# Substitutions in a minibinder against Mini-ribonuclease 3

The target is Mini-ribonuclease 3 from Thermotogae.

Target sequence: MSEFNNLGKLFESKIKDLREVPVDTFAYIGDAVINLYFINYIIDTGRKKAGKLHNESKNYVSAKAQAKIVDNILNSFNEEEKNIYKRGLNSKGAKKRGNDLEYRKATAFETVIGYLFLKKDYSRLNEILESSKNVLGERK

Starting binder sequence: MTVYEQLLALYEEMIREFERVDGDLFLEGERAINEFNAIAVEFFDIVEAAGGPNEVDPEVNGRYLARALDVYDRFLDVLERAARQ

Predicted structure:
Amino acid sequence: MSEFNNLGKLFESKIKDLREVPVDTFAYIGDAVINLYFINYIIDTGRKKAGKLHNESKNYVSAKAQAKIVDNILNSFNEEEKNIYKRGLNSKGAKKRGNDLEYRKATAFETVIGYLFLKKDYSRLNEILESSKNVLGERK
Amino acid sequence: MTVYEQLLALYEEMIREFERVDGDLFLEGERAINEFNAIAVEFFDIVEAAGGPNEVDPEVNGRYLARALDVYDRFLDVLERAARQ
């Protein structure tokens, strides 16, 4: 069994039916997944102290950065992902800041990421995260 | 009702109604929402600089409302076409 499959078991959830998962829960875990992915990418350069690492991570995981990602990759989402995105856009969590479309789009993006993670569609999740990295113009 | 309040109400309606937009119309609807938001953000910066929504020059209010309504009308066209699918 590959090291990838063992890593997947490390993060395996007890959730059996994704239809029972609230949209805000998808966004919550999606935020964690996005942070882990980009922090891991940043440390691969080997050049950062912890304080500078935090500041640099904002360039990748901020609402502004995630909204920019959405603007560039939304057309590549399949119908299932688009539906999850729209649900995230209208979620209670997304509405926290009223008329802040960047925040809403970021929350909707996190919702899609969290959905794919809990669905265990790691291949698709990786595709989207790699595209996100490329949009932000940092190391490929 | 101020133009500020009108733009907020239209924005919320657009986001809510967007759930009814699928397929090829999805991207067109999303672009209209983005364009509306760009106009709204510009206007909200003006509101802040003026000291509040009641302090904005009526001519500026009118210009931004007209721009926002133009985009909103395009979104309504997307909704109408989506309903015919």

Every structure and every statement about binding here comes from computation, not from experiment.

Step 1. With L8S+E19R in the binder, predicted binding is weaker, so the start remains the working design. In binder helix 1, L8 rests against target N99 and E19 hydrogen bonds to target N90. Serine offers less packing surface, and arginine may be repelled by target K86 and R87, but the variant cannot be placed reliably and neither substitution is tested alone.

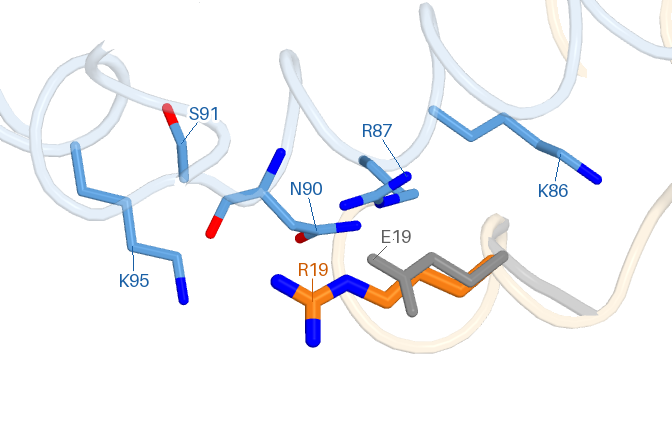
E19R is overlaid on the earlier pose near target K86, R87, N90, S91 and K95, with the old side chain gray, the new one orange and target residues blue. Throughout, dashed lines are the polar contacts of just the one model drawn; the text counts only contacts that most of the models share.

Step 2. D22E is computed to be unfavorable. Binder D22, in the loop between helices 1 and 2, forms a salt bridge with target K86. Glutamate keeps the charge but is one methylene longer. Its contacts are uncertain, yet the result suggests that length or loop geometry matters here, and that negative charge alone is not enough.

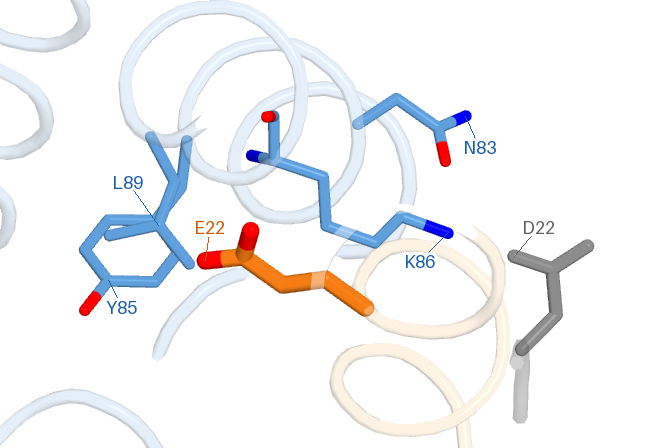
D22E is overlaid on the earlier pose beside target N83, Y85, K86 and L89.

Step 3. For Y11Q+L27P, predicted affinity decreases. Binder Y11 in helix 1 lies against target N99, L101 and R104, while binder L27 in helix 2 meets target L74 and N75. No dependable arrangement emerges for the variant. Losing the aromatic ring could be responsible, as could proline disturbing the helix.

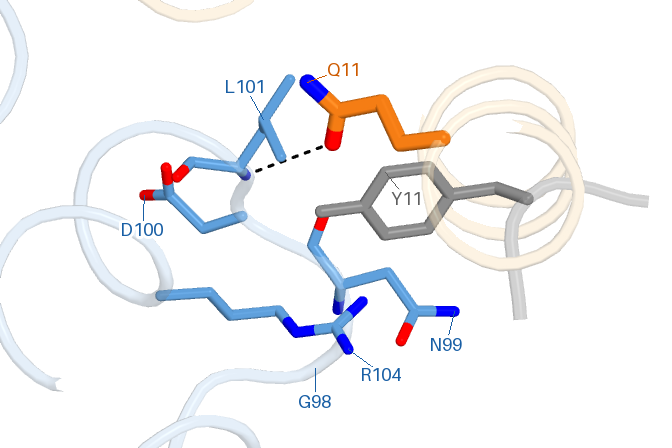
Y11Q is shown with target G98, N99, D100, L101 and R104.

Step 4. G23Y is expected to hurt. Binder G23, in the loop, only grazes target E79, and where the tyrosine would sit is unresolved. Glycine allows backbone angles that other residues resist, so the loop may need that freedom or lack room for a ring.

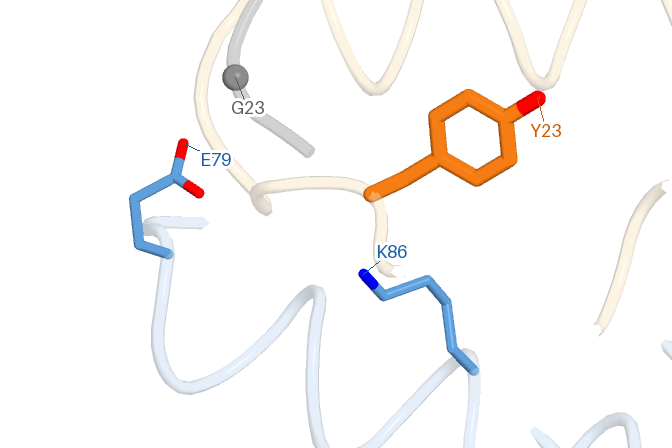
G23Y is superimposed on the earlier pose near target E79 and K86.

Step 5. With E19L+L27N, predicted binding is much stronger, and this becomes the working design. Binder L19 trades the glutamate's hydrogen bond to target N90 for packing against target K86, R87 and N90, plus a backbone hydrogen bond to K86. Leucine plausibly suits the nonpolar stems of those basic side chains. Binder N27 only brushes target N75 and K82, giving up the former leucine's packing. Elsewhere, binder G23 gains a backbone hydrogen bond to target E79, and binder Y11 stops packing against target R104. The credit belongs to the pair.

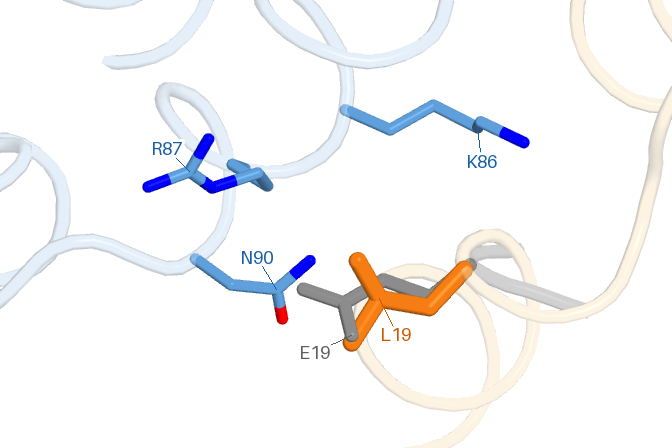
E19L is shown with target K86, R87 and N90.

Step 6. The predicted effect of L8K+D22K is strongly negative. It removes binder L8, which packs against target N99, and reverses the charge of binder D22, which pairs with target K86. Repulsion between lysines is a reasonable inference, though the new contacts cannot be established.

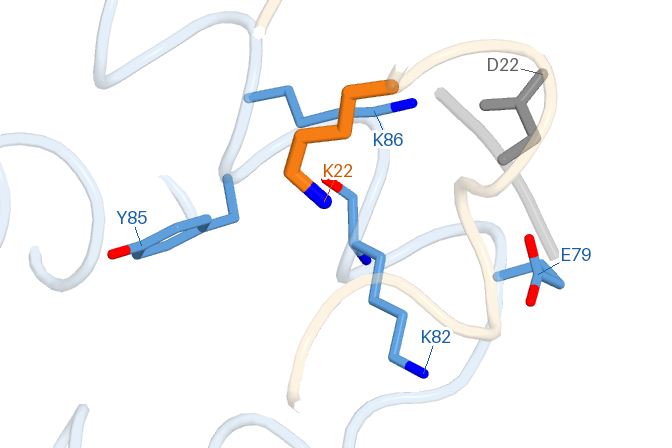
D22K is overlaid on the earlier pose near target E79, K82, Y85 and K86.

Step 7. With Y11M+E12W, predicted affinity decreases sharply. Binder Y11 contacts target N99 and L101 and hydrogen bonds to the L101 backbone, while neighboring binder E12 makes salt bridges with target K95 and R104. The variant's placement is uncertain, but methionine lacks the hydroxyl and tryptophan the charge that these polar contacts probably require.

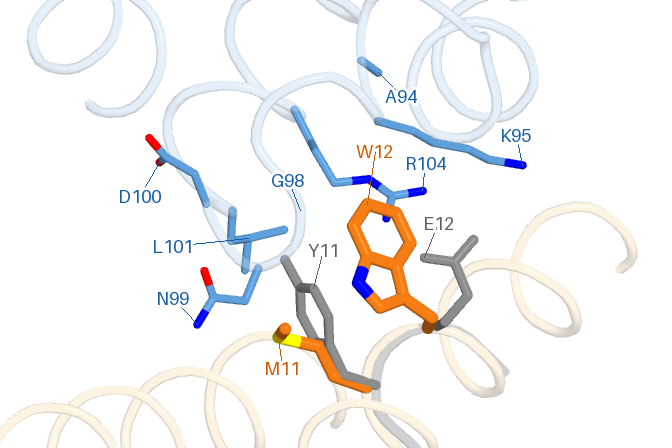
Y11M+E12W is overlaid on the earlier pose, with target residues including K95, N99, L101 and R104.

Step 8. A32L is computed to be favorable and joins the working design. At this position in binder helix 2, neither alanine nor leucine touches the target consistently, so the contacts do not explain the gain. An effect on the binder's own packing is one possibility.

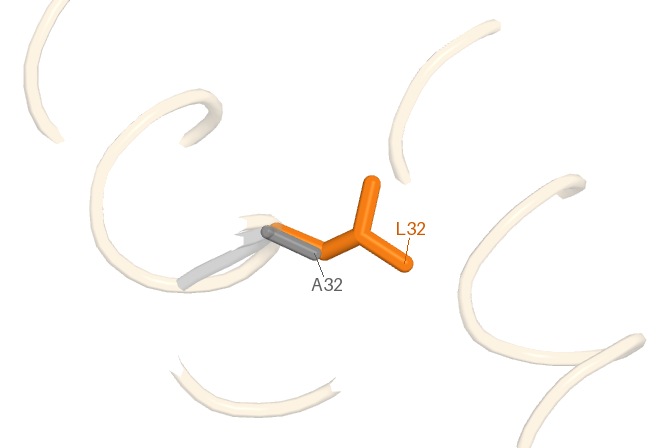
A32L is shown with no target residue near enough to draw.

Step 9. G23P+F26L is expected to hurt greatly. Binder G23 makes a backbone hydrogen bond to target E79, and binder F26 in helix 2 nestles among target L74, K82 and K86. Proline restricts the backbone and leucine covers less surface than phenylalanine. Either could matter, and there is no trustworthy model of the new complex.

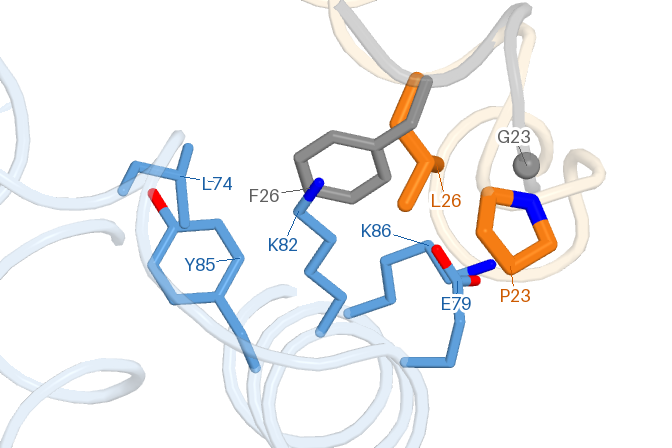
G23P+F26L is superimposed on the earlier pose with target L74, E79, K82, Y85 and K86.

Step 10. For D22Y+N27S, predicted binding is much weaker. In the working design, binder D22 now only skims target E79 and K86, as binder N27 does target N75 and K82. Such light contacts do not explain so large a loss, and the replacements cannot be located with confidence. A change in loop shape may contribute.

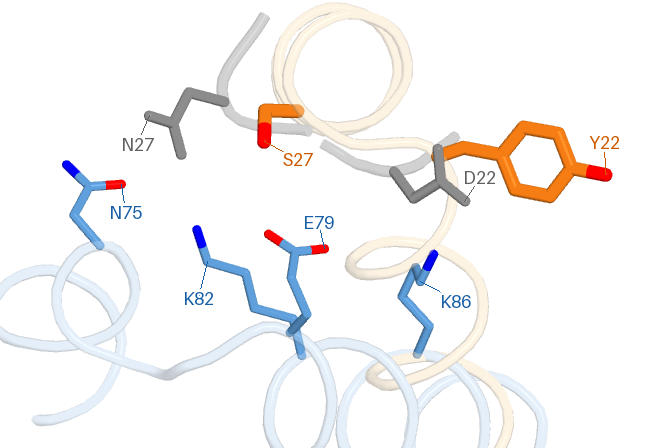
D22Y+N27S is overlaid on the earlier pose near target N75, E79, K82 and K86.

Step 11. F18D+N27L is computed to be highly unfavorable. Binder F18 in helix 1 presses against target K86 and L89, whereas binder N27 hardly reaches target N75 and K82. The new geometry is unclear. Aspartate probably suits a nonpolar contact poorly, but restoring binder L27 also undoes one substitution from step 5.

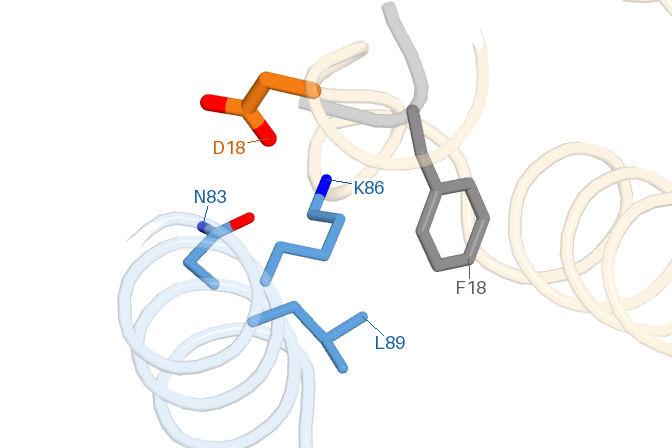
F18D is overlaid on the earlier pose beside target N83, K86 and L89.

Step 12. With L19P+E30I, predicted affinity decreases steeply. Binder L19 covers target K86, R87 and N90. Binder E30 in helix 2 leans on target L74 and pairs with target K105, although it lies near the like charge of target D71. The variant has no settled placement. Proline may distort helix 1, and isoleucine would forfeit the salt bridge even as it removes the repulsion.

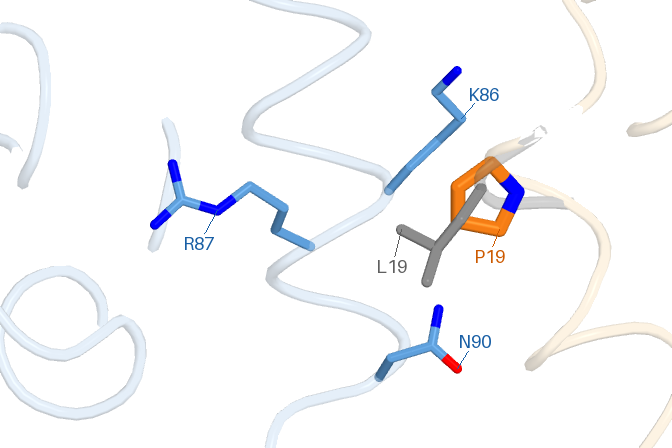
L19P is superimposed on the earlier pose with target K86, R87 and N90.

Step 13. L19Q+D22K has a large negative predicted effect. Glutamine puts a polar amide where binder L19 meets target K86, R87 and N90, and lysine reverses the charge where binder D22 lightly touches target E79 and K86. Their new contacts are unknown. Since D22K also appears in step 6, the loss cannot be pinned on glutamine.

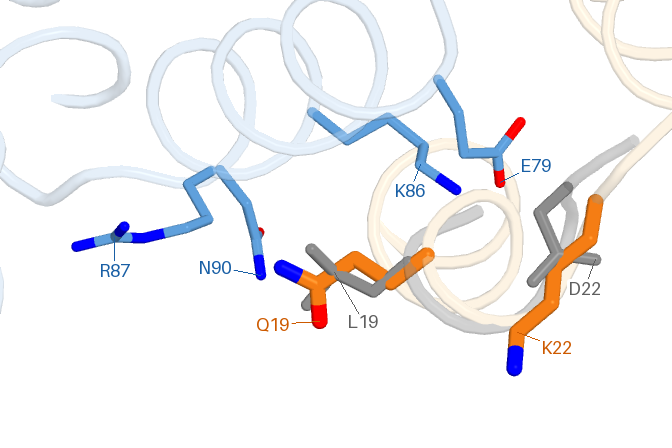
L19Q+D22K is shown with target E79, K86, R87 and N90.

Step 14. With F18W+F44H, predicted binding is far weaker. Binder F18 sits against target K86 and L89, and binder F44 in helix 2 against target N99. Tryptophan may be too bulky or histidine too polar, though without a reliable structure both ideas remain tentative. Aromatic residues are not automatically interchangeable.

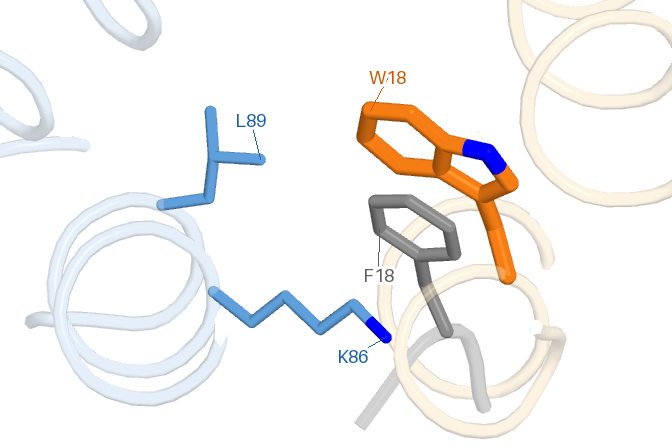
F18W is shown beside target K86 and L89.

Step 15. R16E+A40R is expected to help, and both substitutions enter the working design. In binder helix 1, R16 scarcely meets target N90, whereas E16 makes a backbone hydrogen bond to it. In binder helix 2, A40 has no lasting contact, whereas R40 just reaches target N99, D100 and L101. Binder E12 also exchanges its salt bridge with target R104 for a hydrogen bond and packing with target N99. The new charges may better suit this largely basic surface and its acidic D100, but their separate effects are unknown.

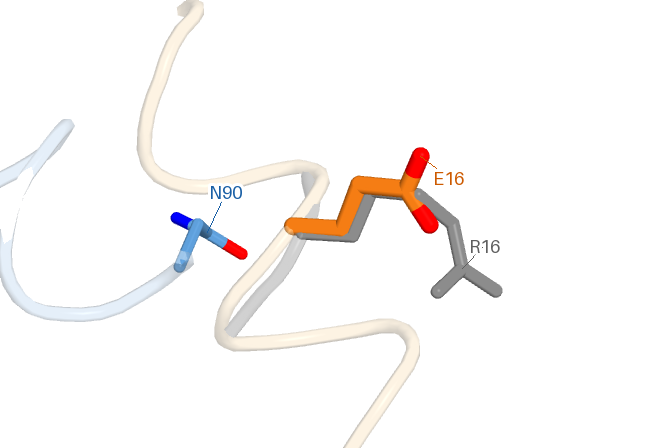
R16E is shown beside target N90.

Step 16. For N34V, the predicted effect is negative, and the working design stands. Binder N34 in helix 2 hydrogen bonds to target K105, while valine only grazes target L101 and K105. Binder Y11 also shifts from target N99 and L101 toward D100, and binder F26 gains contact with target Y85. Loss of the amide's hydrogen bond is a plausible cause.

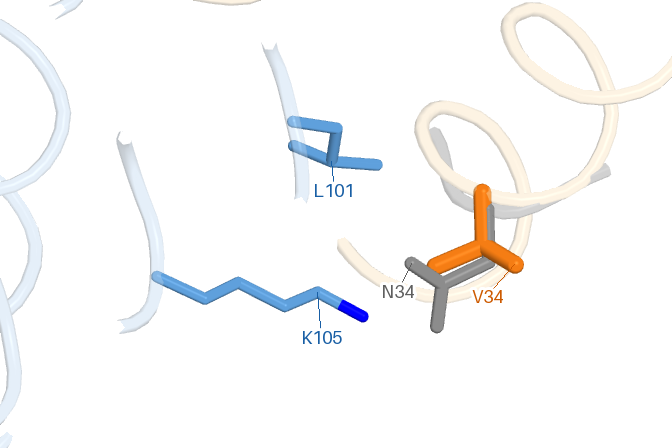
N34V is shown with target L101 and K105.

The best design overall comes from step 15 and carries R16E+E19L+L27N+A32L+A40R. Its predicted binding is much stronger than that of the start, and its interface is modelled with confidence.

Final binder sequence: MTVYEQLLALYEEMIEEFLRVDGDLFNEGERLINEFNAIRVEFFDIVEAAGGPNEVDPEVNGRYLARALDVYDRFLDVLERAARQ

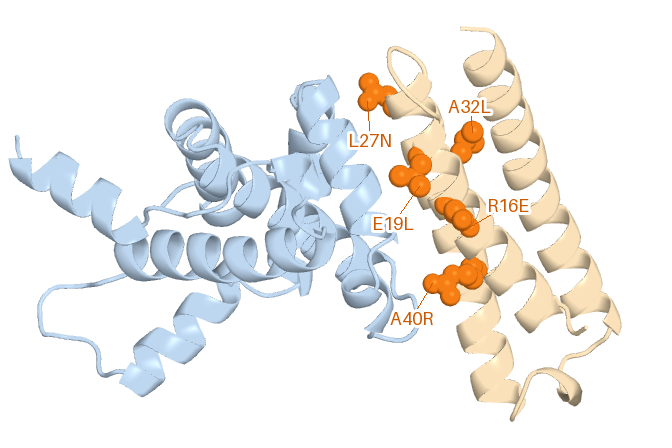
The final complex has the target in pale blue, the binder in pale orange and side chains that differ from the start as orange spheres.

Against this target, the predictions favor nonpolar packing supported by specific polar contacts. Binder I15, F18, L19 and F26 cover target L74, L89 and neighboring basic side chains, while binder Y11 offers both a ring and hydrogen bonding to target N99 and L101. Binder L8, I33 and N37 add packing around those last two residues. The favored polar groups on the binder are an acid at 12 for target N99, a short acid at 22 for target K86, and an acid at 30 and an amide at 34 for target K105. Glycine is preferred at binder position 23, and leucine over alanine at 32.

The predictions argue against lengthening binder D22, enlarging G23 to tyrosine or replacing N34 with valine, each tested alone. Paired substitutions, which are less conclusive, also warn against prolines at the interface, a positive charge at binder position 22, and replacing the binder's aromatic residues at 11, 18 and 26.